# A Helical Minibinder Against a Bacterial Oxidoreductase

A tryptophan, with a tyrosine one helical turn away, marks the binding site on this oxidoreductase from a Gammaproteobacteria bacterium. Elsewhere the site presents a cluster of acidic side chains. The binder was a 65-residue miniprotein that met the target with two helices.

Target sequence: MPTLVRDGKITEDSWEYQVDELSSPQTGSILNLEAFTQEVNRELYGVLVDGSVEIEDVIDQVKCAALIAISFTAFADGRGLSLAYLLRSRYDYRGELRAVGEVLPDWTPYMLRSGFDSFELADSRAAETAIACMQWMSDHYQGSVVQPSPRFRRPSEEK

Starting binder: SGSSEEEEERKKMVLKGYKIMLKIVKNLLKNIYKRYPEGSPRFKLRMEVVRDLFPDWTNALLKKL

All structures and binding outcomes here came from computational prediction, not measurement. Each mutant was built on the working design, initially the starting binder, and replaced it only if predicted to bind better. All substitutions were in the binder.

## Ile20 to Ser, Arg42 to Val, Asp52 to Thr, Leu53 to Lys

Once these substitutions were made, the binder was predicted to grip far more loosely. No reliable pose emerged. Binder Arg42 had paired with the target's acidic cluster of Glu54, Glu56 and Asp57, which valine cannot do. Ile20 had rested on target Trp107, and Asp52 and Leu53 on target Tyr85, so several supports changed together.

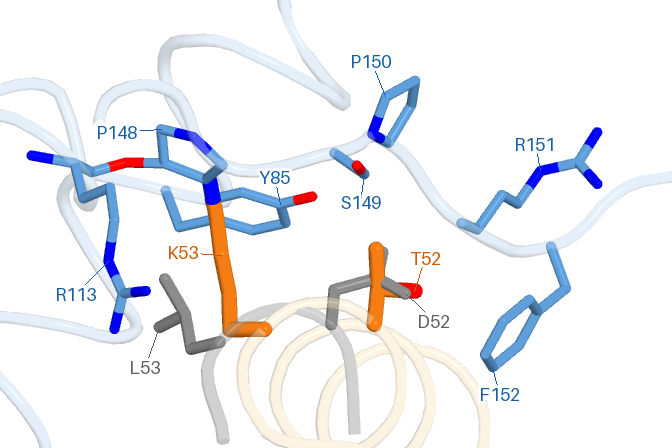
Leu53 to Lys and Asp52 to Thr, overlaid on the earlier pose near target Tyr85 and Arg113, with old side chains gray, new ones orange and target residues blue. These views use one predicted model apiece and draw its polar contacts as dashes; the text counts only contacts that most of the models share.

## Arg35 to Leu, Val49 to Arg

Relative to the working design, predicted binding deteriorated. Leu35 gave up a salt bridge to target Glu54. On the second helix, Val49 had nestled among target Ser82, Tyr85 and Leu86. Arginine kept the latter two contacts and hydrogen-bonded to target Ser89, but its charge may have suited this largely nonpolar patch poorly.

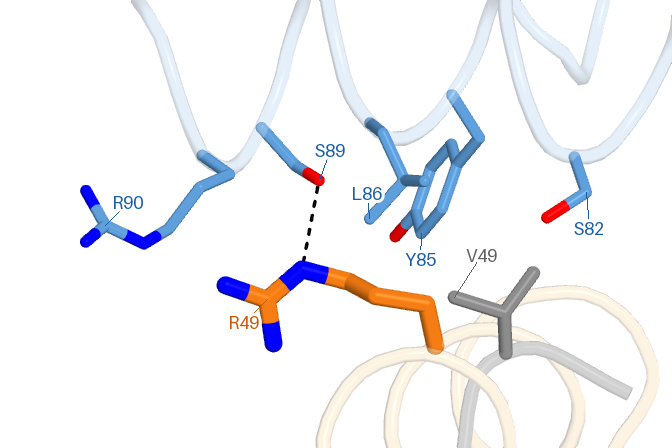
Val49 to Arg, with target Ser82, Tyr85, Leu86 and Ser89.

## Gly17 to Glu, Asn27 to Ser, Asn31 to His, Trp57 to Phe

After these changes, the binder was predicted to bind more tightly, and the mutant became the working design. On the first helix, Gly17 had only grazed target Trp107. In a shifted pose, Glu17 hydrogen-bonded to target Tyr110 and lay against Trp136 and Met137, plausibly filling space that glycine left empty.

Ser27 bonded to the target backbone at Gly78 instead of Ala76, His31 kept the contact with target Arg79, and Phe57 found no stable partner. No substitution could be credited alone.

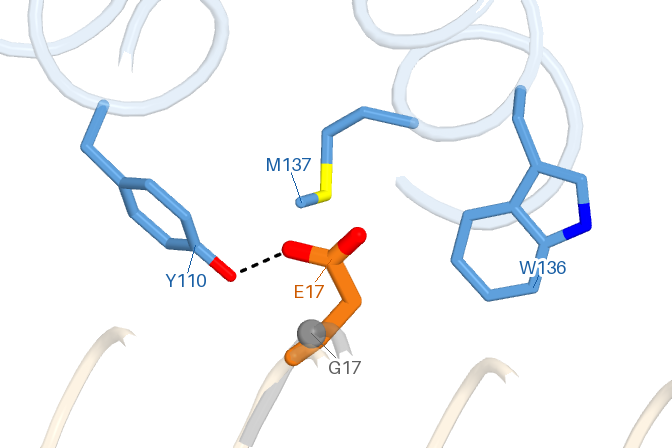
Gly17 to Glu, with the old binder overlaid on the new pose beside target Tyr110, Trp136 and Met137.

## Leu28 to Gln, Arg35 to Tyr, Leu45 to Met, Asp52 to Asn

This combination worsened predicted binding. Gln28 added hydrogen bonds to target Gly78 and Ser82, Met45 stayed against target Leu86 and Arg90, and Asn52 still bonded to target Tyr85. The visible loss was the salt bridge from position 35 to target Glu54, though removing the charge at 52 may also have mattered.

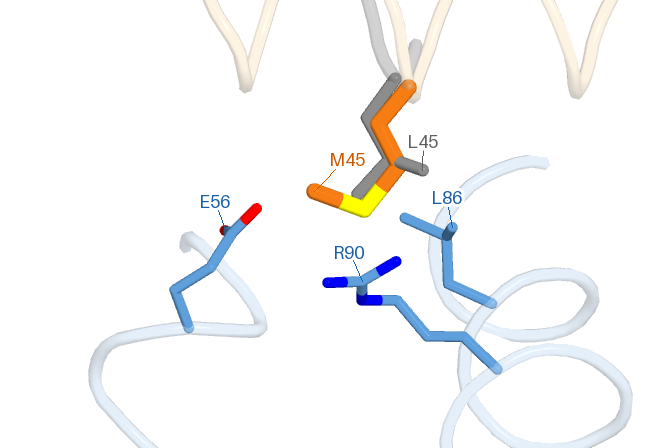
Leu45 to Met, with target Glu56, Leu86 and Arg90.

## Arg42 to Glu, Asp52 to Leu

With this pair in place, the modelled grip loosened. Glu42 brought a negative charge to the target's acidic cluster, forfeiting the salt bridges. Leu52 touched target Tyr85 but could not hydrogen-bond to it. The pose shifted, and binder Glu17 left target Trp136 and Met137.

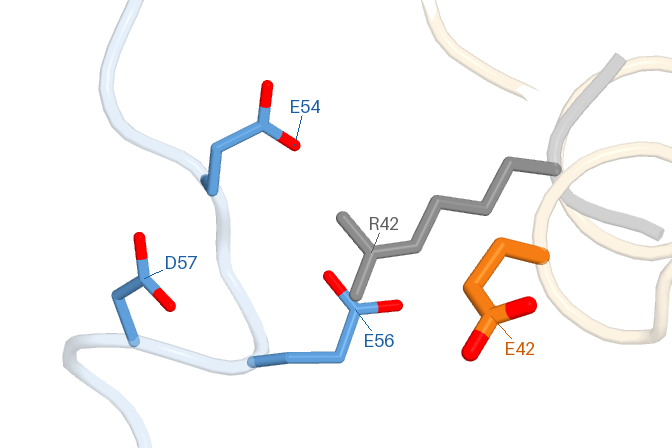
Arg42 to Glu, with target Glu54, Glu56 and Asp57.

## Met13 to Arg, Glu17 to Pro, Tyr18 to Leu, Arg46 to Asp

Predicted binding deteriorated sharply, and no dependable pose was found. Proline could have distorted the first helix as well as removing the glutamate's bonds to target Tyr110. Asp46 reversed a charge that had paired with target Glu54 and Glu56, and Arg13 replaced a methionine resting on target Trp136.

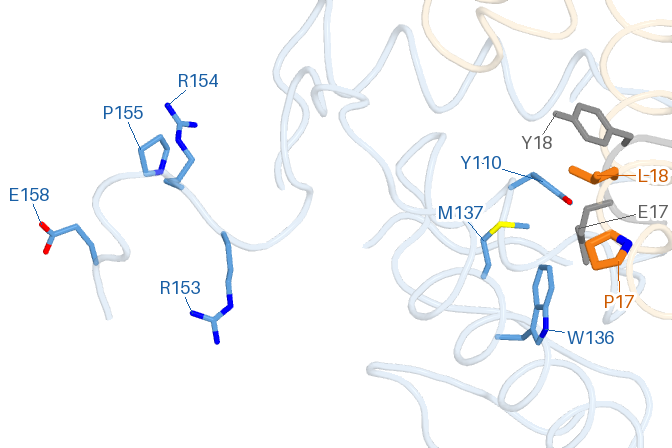
Glu17 to Pro and Tyr18 to Leu, with target Tyr110, Trp136 and Met137.

## Ile24 to Phe, Phe54 to Tyr

After these substitutions, the binder was expected to bind far more loosely. Ile24 had fitted against target Leu81, Trp107 and Tyr110, whereas the larger ring left Tyr110 and spread over the target's Ala76 to Gly78 stretch. Tyr54 gained a hydrogen bond to target Ser114, but Asp52 lost its bond to target Tyr85. The added contacts apparently did not amount to a better fit.

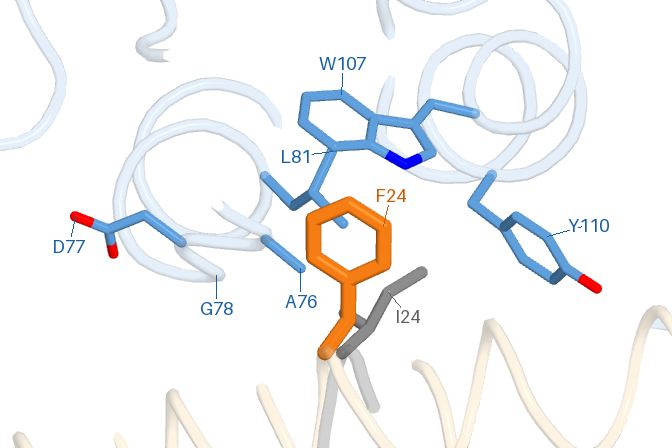
Ile24 to Phe, with target Ala76, Leu81, Trp107 and Tyr110.

## Lys11 to Ser, Leu15 to Phe, Ile20 to Ala, Met21 to Ala

These changes weakened predicted binding. Positions 11 and 15 made no lasting contact before or after. Ile20 had covered target Asp106, Trp107 and Tyr110, but alanine reached only Trp107. Ala21 still touched Tyr110. The pose shifted, perhaps because two small side chains supported the helix poorly on this aromatic surface.

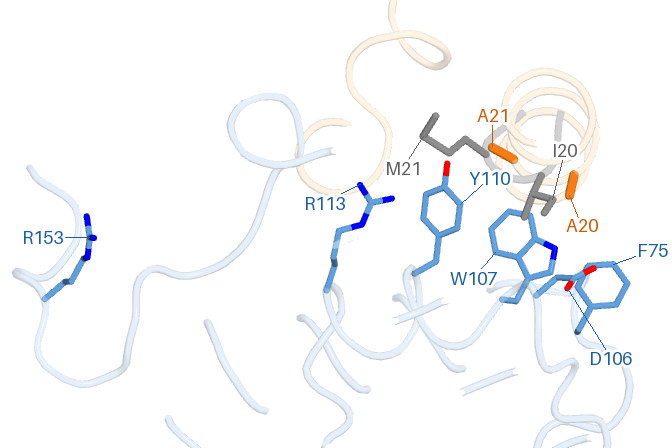
Ile20 to Ala and Met21 to Ala, with target Asp106, Trp107 and Tyr110.

## Val14 to Tyr, Glu17 to Tyr, Tyr18 to Asp, Leu53 to Arg

Once altered, the binder was expected to grip about as tightly as the working design, which was retained. In a shifted pose, Tyr14 traded target Trp136 for Tyr141 and Phe152, and Tyr17 lay on target Tyr110 and Met137 without the glutamate's hydrogen bonds. Arg53 stayed against target Tyr85 and bonded to Ser114 and the Tyr110 backbone. Gains and losses may have cancelled.

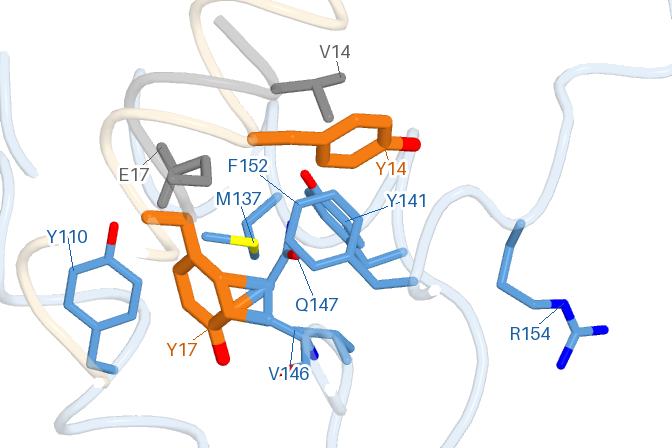
Glu17 to Tyr and Val14 to Tyr, with target Tyr110, Met137, Tyr141 and Phe152.

## Met21 to Phe, Leu28 to Met, Arg42 to Ser, Phe57 to Tyr

Against the working design, predicted binding fell steeply. Phe21 and Met28 preserved contacts with target Tyr110 and Gly78, respectively, and Tyr57 had no regular partner. Short, neutral Ser42 lost every salt bridge to the target's acidic cluster, making it the likeliest cause.

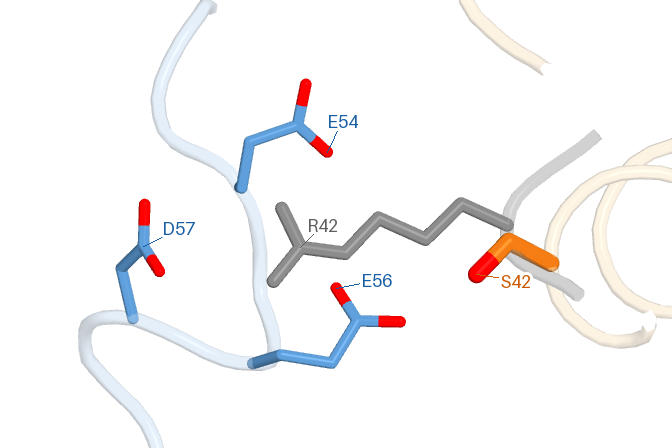
Arg42 to Ser, with target Glu54, Glu56 and Asp57.

## Ile24 to Val, Ser27 to Pro, Asp52 to Pro, Phe57 to Trp

This mutant was predicted to bind much more loosely, in a shifted pose. The smaller Val24 lost target Leu81 and Tyr110. The prolines removed hydrogen bonds to target Gly78 and Tyr85 and, lacking a backbone amide hydrogen, probably strained both helices.

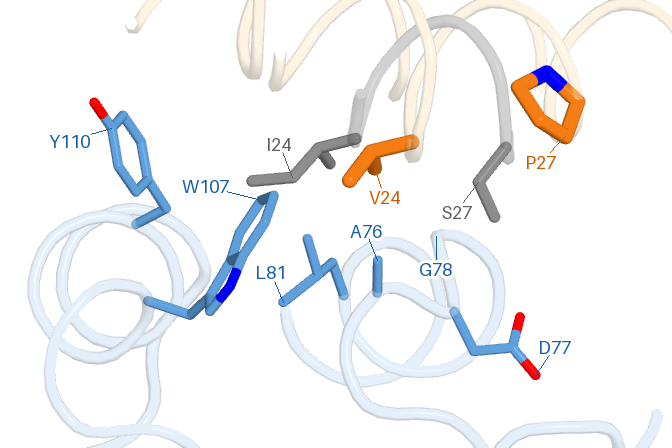
Ile24 to Val and Ser27 to Pro, with target Gly78, Leu81, Trp107 and Tyr110.

## Tyr18 to Arg, Ser27 to Leu, Tyr36 to Lys, Leu53 to Phe

Here predicted binding worsened greatly. Leu27 exchanged a hydrogen bond to target Gly78 for packing against Ala76 and Asp77. Phe53 kept target Tyr85 and Ser114 but lost Arg113, and Glu17 slipped off target Trp136 and Met137. In the binder's loop, a salt bridge from Lys36 replaced the tyrosine's hydrogen bond and packing with target Glu54, evidently without making up the deficit.

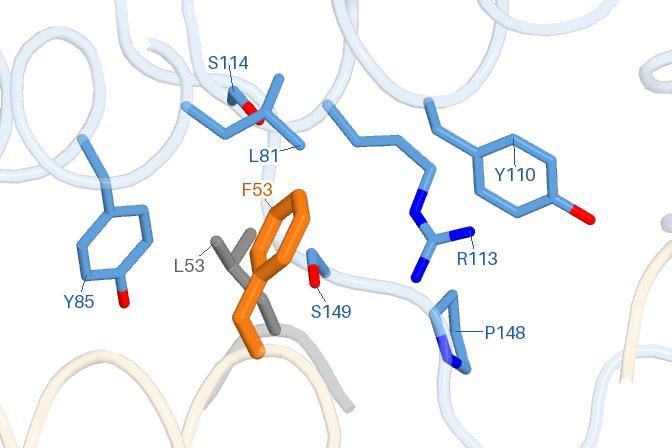
Leu53 to Phe, with target Tyr85, Arg113 and Ser114.

## Phe54 to Tyr, Pro55 to Ile

Once this pair was introduced, the binder was predicted to grip more tightly, and the mutant became the working design. Neither new side chain held steady contact with the target. Instead, binder Asp56 formed a salt bridge with target Arg113, Ala60 met the same arginine, and Phe57 settled on target Tyr110, while Leu53 lost its backbone bond to Arg113. Removing the proline may have let the second helix lie more regularly along the target, although that substitution was never tested alone.

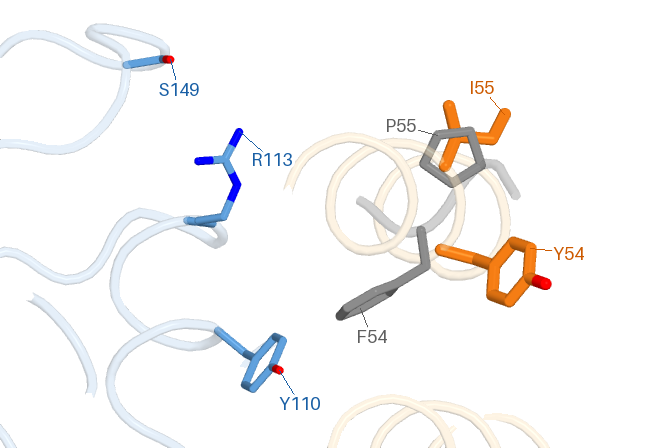
Phe54 to Tyr and Pro55 to Ile, with target Tyr110 and Arg113.

## Glu17 to Met, Tyr18 to Phe, Leu28 to Gln, Arg35 to Asp

Predicted binding was essentially unchanged, and the working design stayed. Met17 packed against target Pro109, Tyr110 and Trp136 and kept the backbone hydrogen bond to Tyr110, suggesting that reach mattered more than charge there. Gln28 again bonded to target Gly78 and Ser82. Position 35 switched salt-bridge partners, from target Glu54 to Arg79.

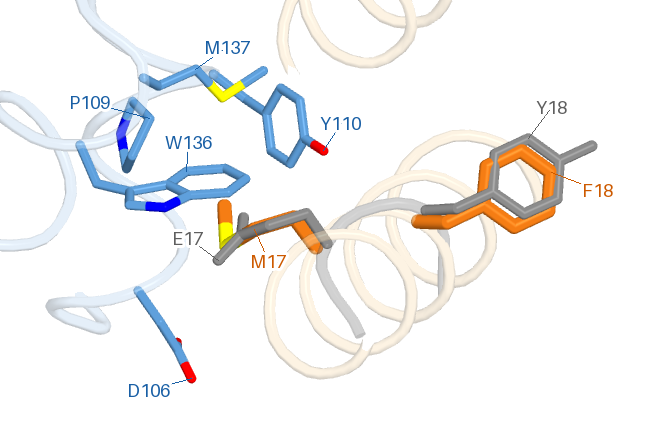
Glu17 to Met and Tyr18 to Phe, with target Pro109, Tyr110 and Trp136.

## Glu17 to Asp, Val49 to Leu

After these two conservative substitutions, the binder was expected to bind more loosely. Asp17, one methylene shorter, still hydrogen-bonded to target Tyr110 but no longer reached Trp136 or Met137. Leu49 touched the same target residues as valine, so the contacts pointed to position 17, without excluding crowding at 49.

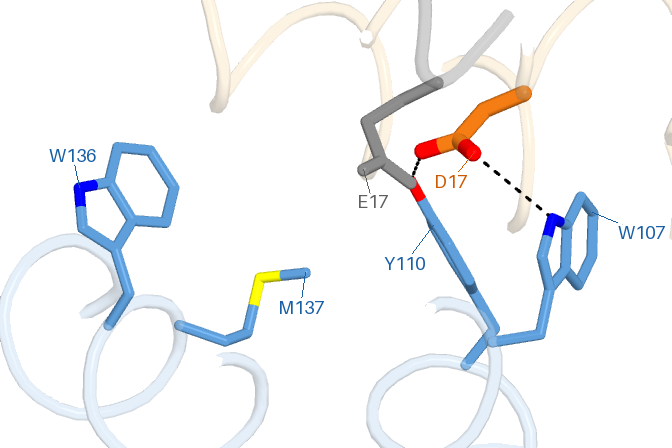
Glu17 to Asp, with target Tyr110, Trp136 and Met137.

## Ile24 to Met, Arg42 to Ala, Leu45 to Lys, Leu53 to Asn

This set made predicted binding far worse and yielded no trustworthy pose. Alanine removed the charge facing the target's acidic cluster. Lys45 put a positive charge where leucine had met target Leu86 and Arg90, and Asn53 put a polar group where leucine had met target Tyr85. Met24 also replaced the isoleucine lying against target Trp107, so the cause could not be isolated.

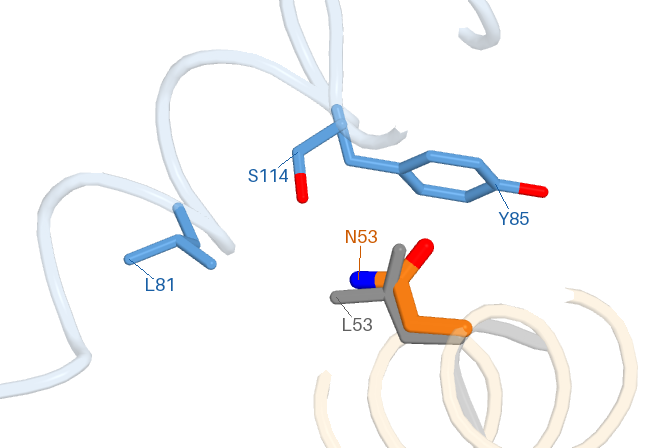
Leu53 to Asn, overlaid on the earlier pose beside target Leu81, Tyr85 and Ser114.

## Met13 to Lys, Arg42 to Lys, Asp56 to Glu, Phe57 to Glu

With these substitutions, the modelled grip was far looser. Lys13 still touched target Trp136. Lys42 bridged to target Glu54 and Asp57 but no longer to target Glu56. Binder Glu57 took over the salt bridge to target Arg113 from position 56, yet lost the phenylalanine's contact with target Tyr110, which also lost a hydrogen bond from Glu17. Preserving charge pairs was apparently not enough.

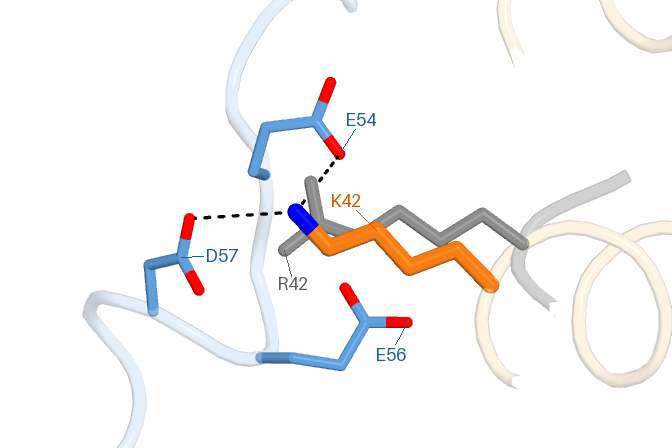
Arg42 to Lys, with target Glu54, Glu56 and Asp57.

## What the target favored

The best design carried Gly17 to Glu, Asn27 to Ser, Asn31 to His, Phe54 to Tyr, Pro55 to Ile and Trp57 to Phe. It was predicted to bind far better than the starting binder, with a confidently modelled interface.

Final binder: SGSSEEEEERKKMVLKEYKIMLKIVKSLLKHIYKRYPEGSPRFKLRMEVVRDLYIDFTNALLKKL

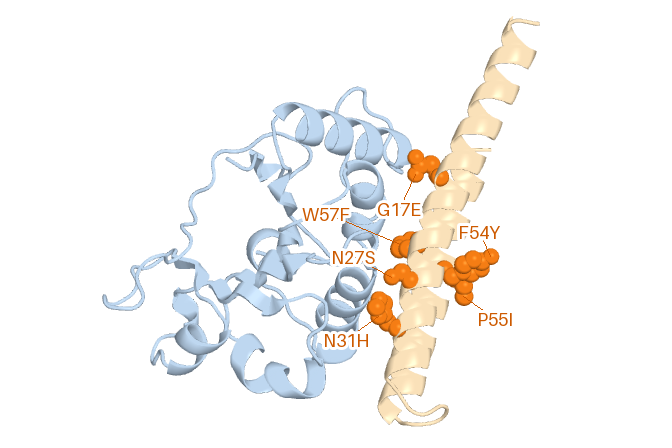
The final complex, with the target pale blue, the binder pale orange and side chains that differ from the start shown as orange spheres.

Because substitutions always came in groups, preferences at single positions remained inferences. At the target's acidic cluster, the predictions favored arginines at binder positions 42 and 46. Every mutant that replaced Arg42, even with lysine, fared worse. Position 35 accepted either charge.

Around target Trp107 and Tyr110, the predictions favored substantial nonpolar side chains at binder positions 20 and 21, isoleucine at 24, and a side chain at 17 long enough to reach target Trp136 or Met137. Serine at 27 supplied hydrogen bonding to the target backbone.

On the second helix, they favored Val49, Asp52 and Leu53 against target Tyr85, with nonpolar Leu45 alongside, followed by Asp56 and Phe57 at target Arg113 and Tyr110. They argued against prolines within either helix, acidic residues facing the acidic cluster, and resizing the side chains at 24 and 49.